# A nanobody against a nuclear transport factor 2 family protein

The target, a nuclear transport factor 2 family protein from Sphingobacteriales, had this sequence: MKINNLIIITMAAALSACIKTDNRGAANTAAAKSMFEAFNRHDWKAMANHYADTASFLDPSFGPQYVKKTRAETAEKYTAMQQMFADIKDDIDAIHASGDVVVVEFTSSGTPQGGQKWHLPICSVLTFNKDGKIIKDATYYDNE

The starting binder was a nanobody (VHH): EVQLVESGGGLVQAGGSLRLSCVASGIKDYIAGMAWYRQPPGNERDWVATIFMPIKLYADSVKGRFTVSRDNAKNTLYLQMNSLEPEDTATYYCWDGRSKIWGQGTLVTVSS

Here is the predicted structure of the unmutated complex.
């Protein structure tokens, strides 16, 4: 009887800590999903609005350092991408959250005019501020 | 105003190599994708290769033989063409995805 009560108390405390740890994770996951939905509608203003006014970006094509970009610059990039690939789409394969960080594994796809549809597996590590905006976006893919 | 100027075309024997260049001017911040197309004599313009930041894409007929690359500092798009075949004879055009401007073309002739 006493051992069972101690086990129950320990289990309840662990569950409470787990729930408390996931509070921002659930909100940040929902924000990331909403951003990908805006991406797939090609609503670049709505997609860029998920970022803070200025965010830090890591991308293999920019070299080994983060670069700062505004919401307007982010929207411009994807406007240009749509001009190359009118059917550009990012399909989430898996999404993981821990605290202020959301990791999204997704497959990007598009079709060049007169060409074949391409598929690119991508992993993005998104860091959120307390207002639920992305302040860091580190994106990883095969650059060769 | 965006302008694209191709160069590097010429006459080459089958099995040979050429490197095409496309110099882009009038671009302040080059974030748009670019592509190579070709028009064989008497035929429609065909897609050859696209580069949009890390993505490099090729038509099946040129995979393993052609390589697209970009020098952002010079605003220059390159097409390295190796193991050329007579079927590669065409006028090669550079295309900018943001402005939708075409270059004037550069003629490549591959003789057997």

The site included a target helix running through Glu76, Lys77, Met81 and Met84, with Phe85 just beyond it. Nearby lay the target's 112–116 loop, strand residues Trp118 and Leu120, and Tyr141 and Asn143 near the chain's end. The binder met this surface with its three variable loops (CDR1 to CDR3) and framework residues such as Tyr37 and Trp47.

None of these binders was made or assayed; every structure and binding outcome was computed. Numbering is sequential along each chain and follows no antibody scheme. Replacements were always in the binder, and the partners named for them belong to the target.

## CDR2 and the surface around Met81 and Trp118

The first candidate combined Gly33→Tyr, Phe52→Tyr and Leu57→Ala. Gly33 had grazed the target's Met84, Phe52 had rested on Met81, and Leu57 had lain against Phe85 and Trp118. Once these replacements were in place, the binder was predicted to bind more loosely, and they were dropped. No reliable complex emerged. Crowding at position 33 or lost nonpolar surface at 57 could have been responsible.

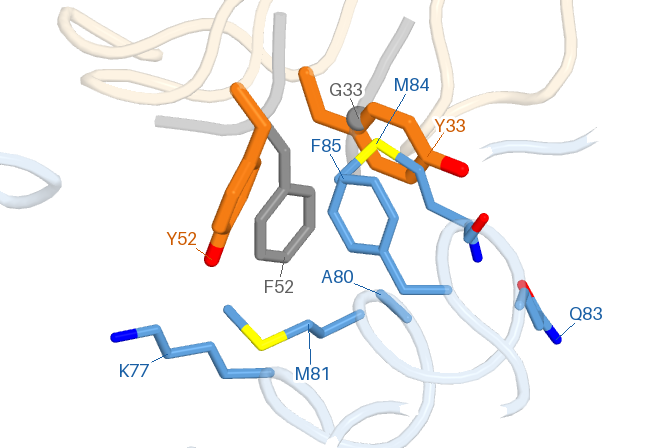
Phe52→Tyr and Gly33→Tyr near target Met81 and Met84, with old side chains gray, new ones orange and target residues blue. Dashes in these pictures mark polar contacts in a single prediction; the discussion ignores those that don't recur across predictions.

Phe52→Gln came next, alone, exchanging the ring on the target's Met81 for a polar amide. The predicted outcome was a decline, with no dependable pose, so the starting design stayed. In this setting, glutamine apparently could not make up for the ring.

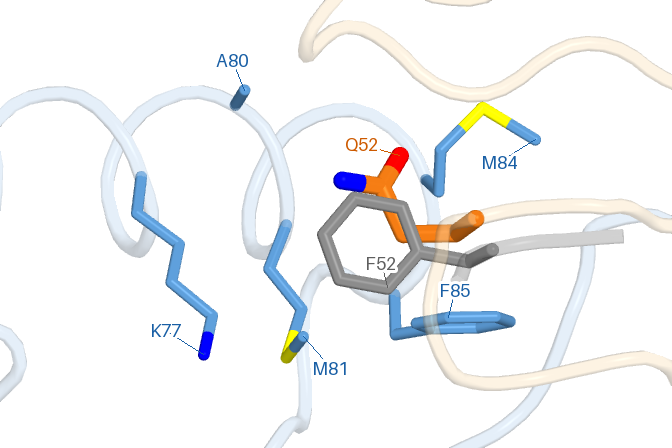
Phe52→Gln beside target Lys77, Met81 and Met84.

Leu57→Ile reshaped the side chain touching the target's Phe85 and Trp118. By the model's reckoning this was a stronger binder, and it became the best design so far. Ile57 kept Trp118 and traded Phe85 for Pro112. Branching closer to the backbone may have suited this nonpolar patch, but the contacts did not fully explain the gain: binder Ile55, Arg98 and Lys100 lost their packing against Leu120, Glu76 and Gln83, respectively.

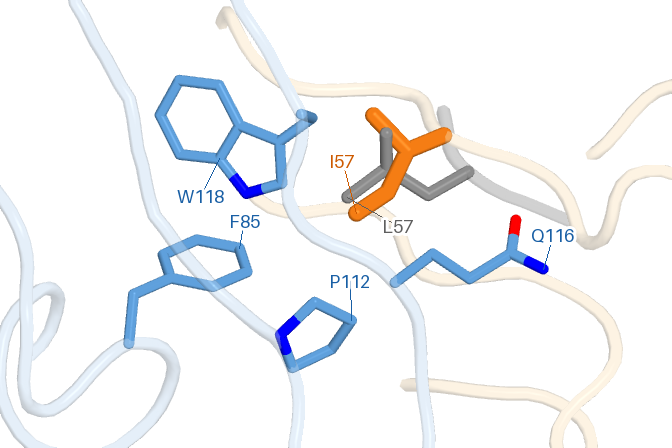
Leu57→Ile among target Phe85, Pro112 and Trp118.

The next candidate carried Thr50→Tyr, Ile57→Thr and Gly97→Met. Thr50 had touched the target's Phe85, Ile57 had met Pro112 and Trp118, and Gly97 had brushed Met84. Predicted binding was impaired, and the set was discarded. The complex could not be modelled reliably, perhaps because two small residues grew while a nonpolar contact gained a hydroxyl.

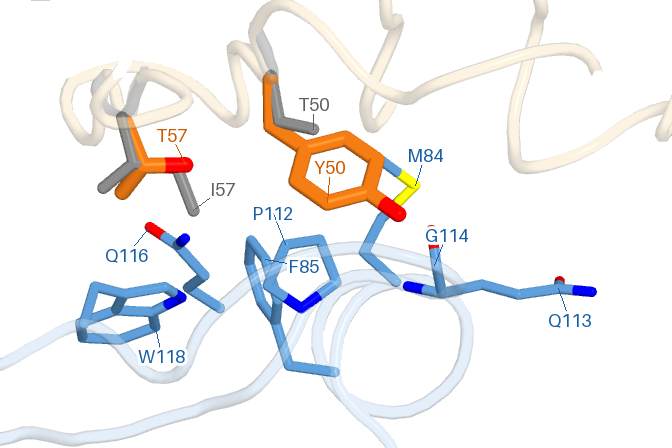
Ile57→Thr and Thr50→Tyr near target Phe85, Pro112 and Trp118, with the variant laid onto the earlier pose.

## The loops along the target helix

Gly33→Pro, Met53→Glu and Ile55→Arg altered residues that had, respectively, skimmed the target's Met84, touched Ser61, and leaned on Phe85 and Trp118. The bottom line was that predicted binding was about the same, and none was kept. The pose shifted, with Pro33 settling on Ala80 and Met84, and Glu53 touching Phe62 and forming a salt bridge with Lys69. Arg55 paired with Asp90, hydrogen-bonded to Ser108, and met Ile122 and Tyr141. The cost of stripping water from the new charges may have cancelled their benefit.

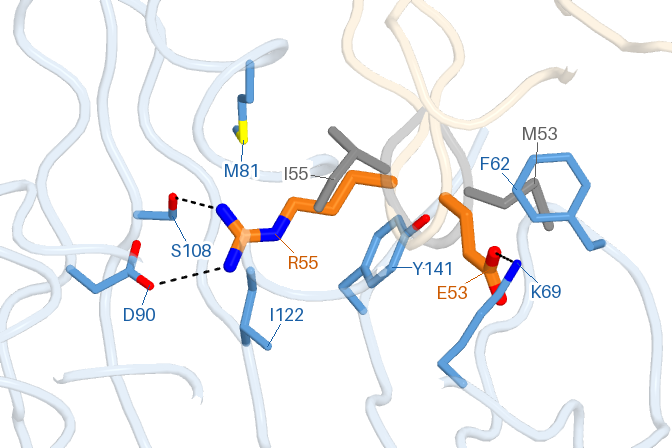
Ile55→Arg and Met53→Glu with target Phe62, Lys69, Asp90 and Tyr141, the old binder laid onto the new pose.

Phe52→Leu replaced a ring that by then spanned the target's Ala80, Met81, Met84 and Phe85. With leucine there, the modelled binder held more loosely and had no trustworthy pose, so Phe52 stayed. Being nonpolar was evidently not enough; shape probably mattered too.

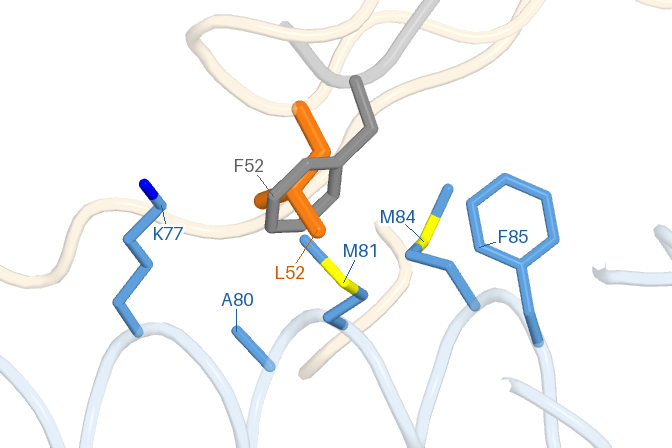
Phe52→Leu facing target Ala80, Met81, Met84 and Phe85.

Ile31→Thr, Gly33→Asp and Ile57→Val followed together. Ile31 had lain on the target's Glu76 and Ala80, Gly33 at the edge of Met84, and Ile57 on Pro112 and Trp118. The computed result was a decline, and all were set aside. Thr31 made no lasting contact, Asp33 pressed against Met84, and Val57 kept only Trp118. Either reduced packing or a charge beside methionine could have hurt.

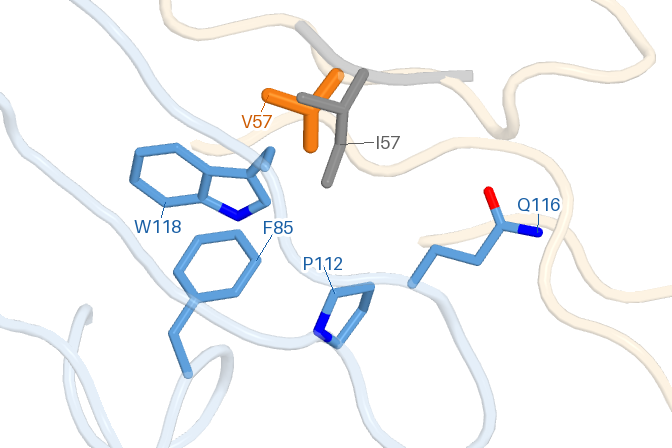
Ile57→Val near target Pro112 and Trp118.

Gly97→Asp added a side chain where the binder had only brushed the target's Met84. The model judged it weaker than the best design so far and found no convincing pose, so glycine remained. A carboxylate probably suited this spot beside a nonpolar side chain poorly.

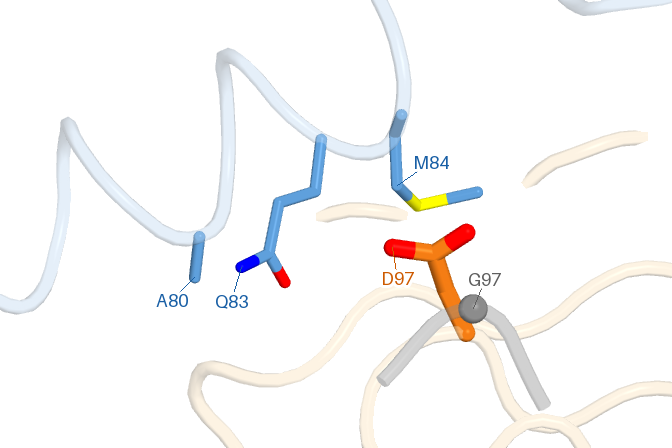
Gly97→Asp beside target Ala80, Gln83 and Met84.

## CDR1 and the tip of CDR2

Ile31→Trp, Thr50→Val and Pro54→Val changed residues touching, in turn, the target's Glu76 and Ala80, Phe85, and Tyr141. Binding was predicted to suffer, and the candidate was dropped. With no reliable pose, tryptophan's bulk, the lost hydroxyl and an altered loop shape all remained possible causes.

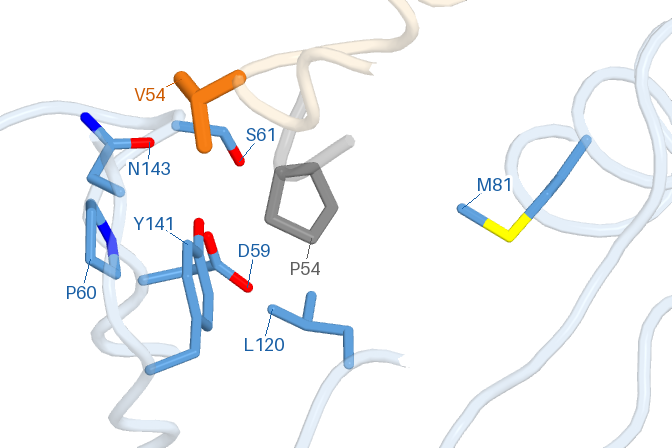
Pro54→Val near target Ser61, Tyr141 and Asn143, with the variant laid onto the earlier pose.

Another candidate combined Ile31→Val, Pro54→Arg and Ile55→Phe. Ile31 had met the target's Glu76 and Ala80, Pro54 had met Tyr141, and Ile55 had met Phe85 and Trp118. The bottom line was a large predicted improvement, and all three were carried forward.

Val31 had no steady partner, but Phe55 nestled among the target's Ser61, Met81, Trp118, Leu120 and Tyr141. Arg54 lay along Ser61 and Gly63, and its backbone hydrogen-bonded to Ser61's backbone and to Asn143. The backbone of binder Lys56 also bonded to Asn143. Proline lacks a backbone NH, so its removal may have helped anchor the loop while the ring filled a largely nonpolar hollow. No replacement could be credited alone.

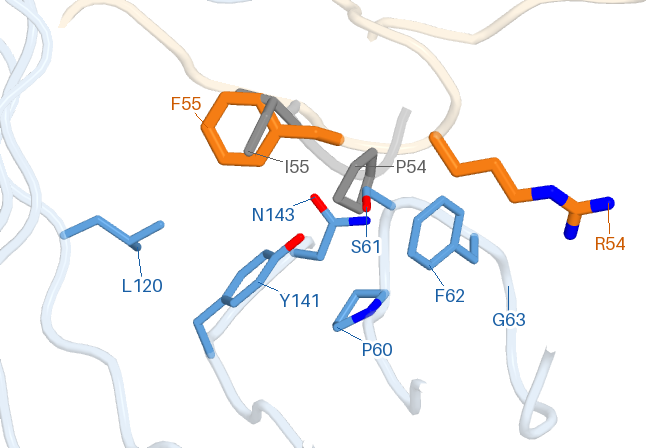
Ile55→Phe and Pro54→Arg with target Ser61, Leu120, Tyr141 and Asn143, the old binder laid onto the new pose.

Gly33→Pro and Phe52→Gln then returned, joined by Gly97→Ala. Both glycines had been just within reach of the target's Met84, and Phe52 had covered Lys77, Ala80 and Met81. With these in place, the binder was predicted to bind more tightly and became the best design so far.

Pro33 sat on the target's Ala80, Met81 and Met84, while Gln52 hydrogen-bonded to Lys77's backbone and still touched Met81. Ala97 merely grazed Gln83. Binder Ala35 and Tyr37 gained contact with Met84, though Phe55 lost Trp118. Glutamine had hurt on its own earlier, so its value appeared to depend on its neighbors; perhaps proline now supplied the helix packing that the ring had provided.

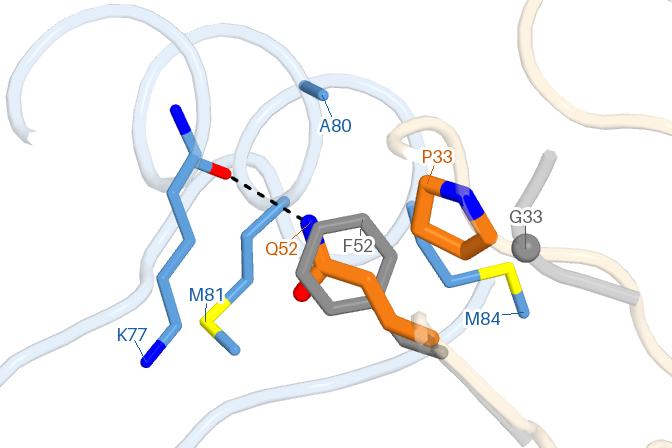
Phe52→Gln and Gly33→Pro against target Lys77, Ala80, Met81 and Met84.

## The Ser61 side and the helix rim

Ala35→Tyr, Arg54→Asn and Lys100→Tyr came as a set. Ala35 had touched the target's Met84, Arg54 had engaged Ser61, Gly63 and Asn143, and Lys100 had hydrogen-bonded to Gln83's backbone. The predicted outcome was a steep decline, and none was kept. The pose moved: Tyr35 hardly reached Met84, Asn54 only rested on Ser61, and Tyr100 had no steady partner. Binder Pro33 also lost Ala80 and Met81, suggesting that tyrosine at 35 may have pushed the helix away.

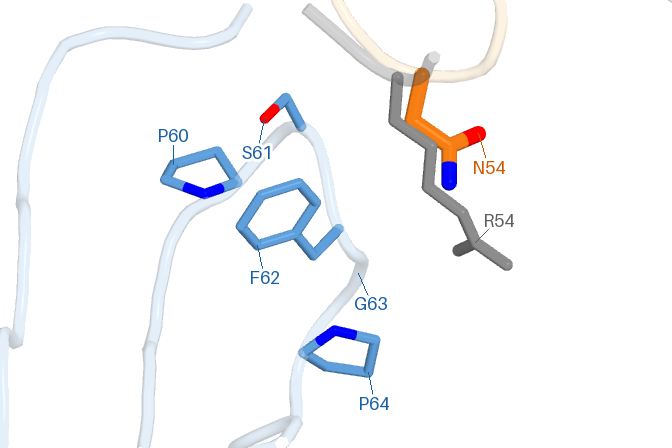
Arg54→Asn beside target Ser61, Phe62 and Gly63.

Gln52→Asn, Met53→Asn and Lys100→Thr each shortened a side chain. Gln52 had held the target's Lys77 backbone and Met81, Met53 had touched Phe62, and Lys100 had reached Gln83's backbone. By the model's reckoning the candidate was far weaker, and it was discarded. Both asparagines made only glancing contacts, Thr100 made no lasting one, and binder Phe55 lost Ser61. The shorter residues probably could not span the gap.

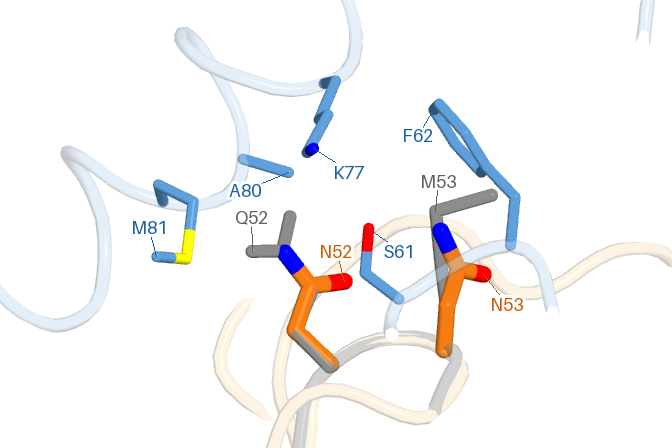
Gln52→Asn and Met53→Asn near target Ser61, Phe62, Lys77 and Met81.

Thr50→Leu, Arg54→Leu and Arg98→Phe made the binder more hydrophobic. Thr50 had lain on the target's Met84 and Phe85, Arg54 had engaged Ser61, Gly63 and Asn143, and Arg98 had skimmed Glu76, Ala80 and Gln83. Predicted binding was impaired, so the set was dropped. Leu50 kept the same partners, Leu54 kept the backbone bonds but lost Gly63, and Phe98 found no stable contact. Binder Pro33 lost Met81 and Lys100 lost Gln83, and these scattered losses may have added up.

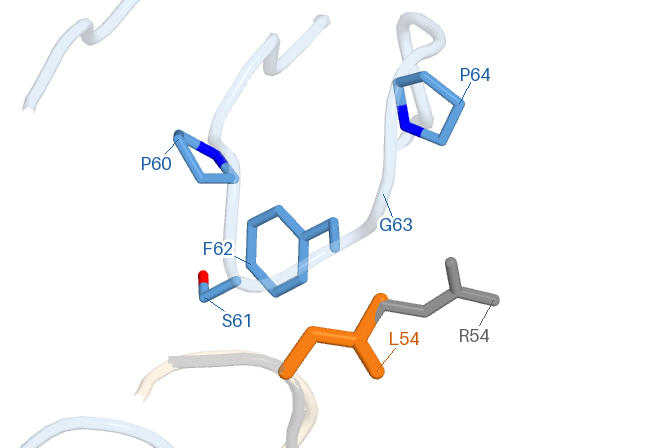
Arg54→Leu beside target Ser61 and Gly63.

Ala32→Trp, Thr50→Trp and Arg54→Ile followed. Ala32 had brushed the target's Ala80 and Gln83, while Thr50 and Arg54 had the partners just described. The bottom line was much poorer predicted binding, and the best design so far stood. No credible pose emerged, plausibly because the tryptophans could not fit against the helix.

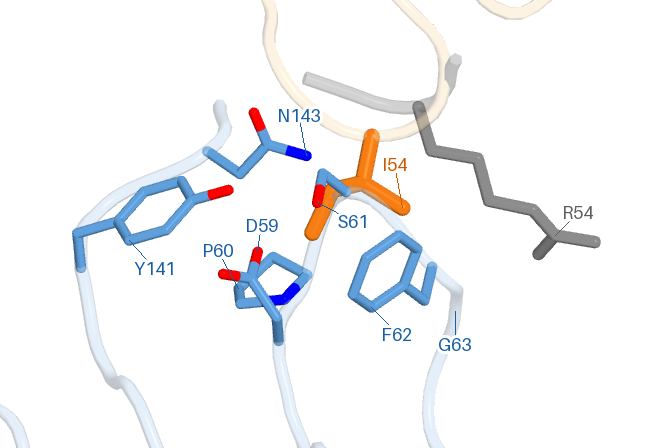
Arg54→Ile near target Ser61, Gly63 and Asn143, with the variant laid onto the earlier pose.

## CDR2 beside Tyr141 and Asn143

Lys56→Arg changed a residue whose backbone hydrogen-bonded to the target's Asn143. With arginine in place, the modelled binder bound about as before, and lysine was retained. Arg56 kept that bond and added one to Asn143's backbone. The addition probably counted for little because water competes well for bonds at an interface's edge.

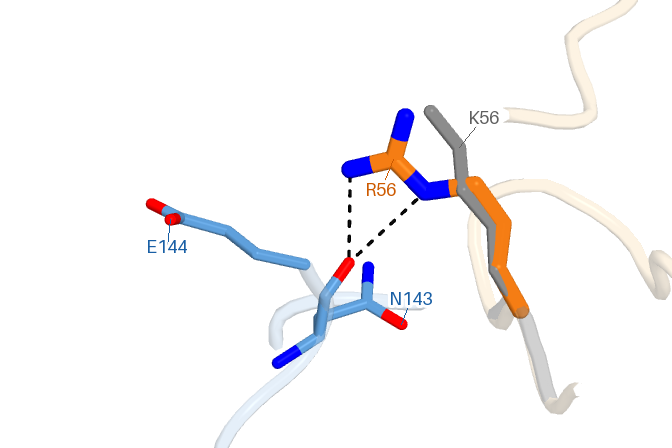
Lys56→Arg beside target Asn143 and Glu144.

Arg54→His, Phe55→Ile and Ile57→Met were made together. Arg54 had engaged the target's Ser61, Gly63 and Asn143; Phe55 had touched Ser61, Met81, Leu120 and Tyr141; and Ile57 now lay on Phe85 and Trp118. The computed outcome was a large decline, and the candidate was rejected. His54 kept its predecessor's contacts and added more at Ser61 and Phe62, and Met57 kept the same partners. Ile55 retained only Ser61, making the emptied hollow the likeliest cause, though it was not tested alone.

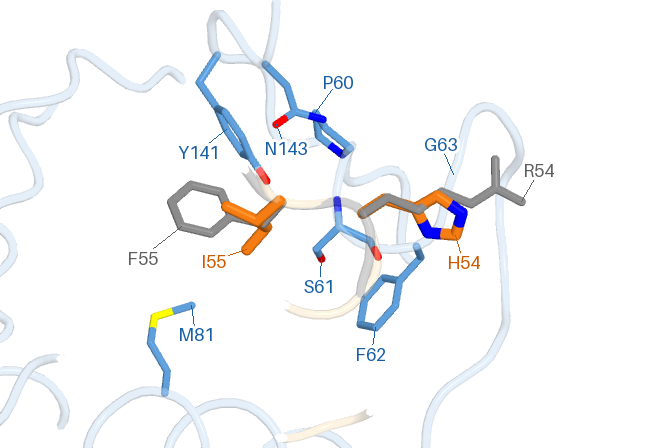
Arg54→His and Phe55→Ile with target Ser61, Met81, Tyr141 and Asn143.

## The whole interface

The best design overall carried Ile31→Val, Gly33→Pro, Phe52→Gln, Pro54→Arg, Ile55→Phe, Leu57→Ile and Gly97→Ala. It was predicted to bind far better than the start, with a confidently modelled interface.

Its sequence was: EVQLVESGGGLVQAGGSLRLSCVASGIKDYVAPMAWYRQPPGNERDWVATIQMRFKIYADSVKGRFTVSRDNAKNTLYLQMNSLEPEDTATYYCWDARSKIWGQGTLVTVSS

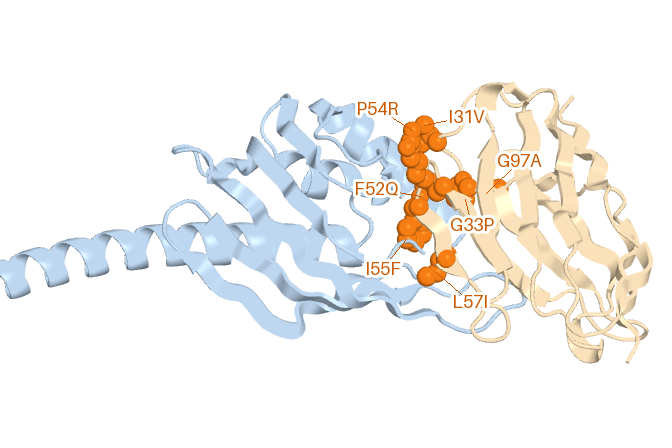
The final complex, with the target pale blue, the binder pale orange and side chains that differ from the start as orange spheres.

The predictions favored a design anchored by CDR2. They pointed to an aromatic ring at binder position 55, among the target's Met81, Leu120 and Tyr141, and to isoleucine at 57 against Phe85 and Trp118, the only gain traced to a single replacement. The backbone at 54 and 56 bonded to the target's Ser61 and Asn143. Arginine at 54 belonged to the best combination, although leucine and histidine also kept those bonds.

Along the target helix, the predictions favored compact residues: binder Pro33, Ala35 and Thr50 around Met84, supported by the unaltered Tyr37 and Trp95, with Trp47 on the target's 112–116 loop. Binder Gln52, Met53 and Lys100 appeared to need their length to reach the target's Lys77, Phe62 and Gln83, and Gln52 was favored only in the remodelled interface.

The predictions argued against aspartate at binder position 97 and leucine at 52. Large rings at 32, 33, 35 or 50 appeared only in weaker candidates, though always alongside other replacements. Extra salt bridges and hydrogen bonds did not by themselves ensure better predicted binding.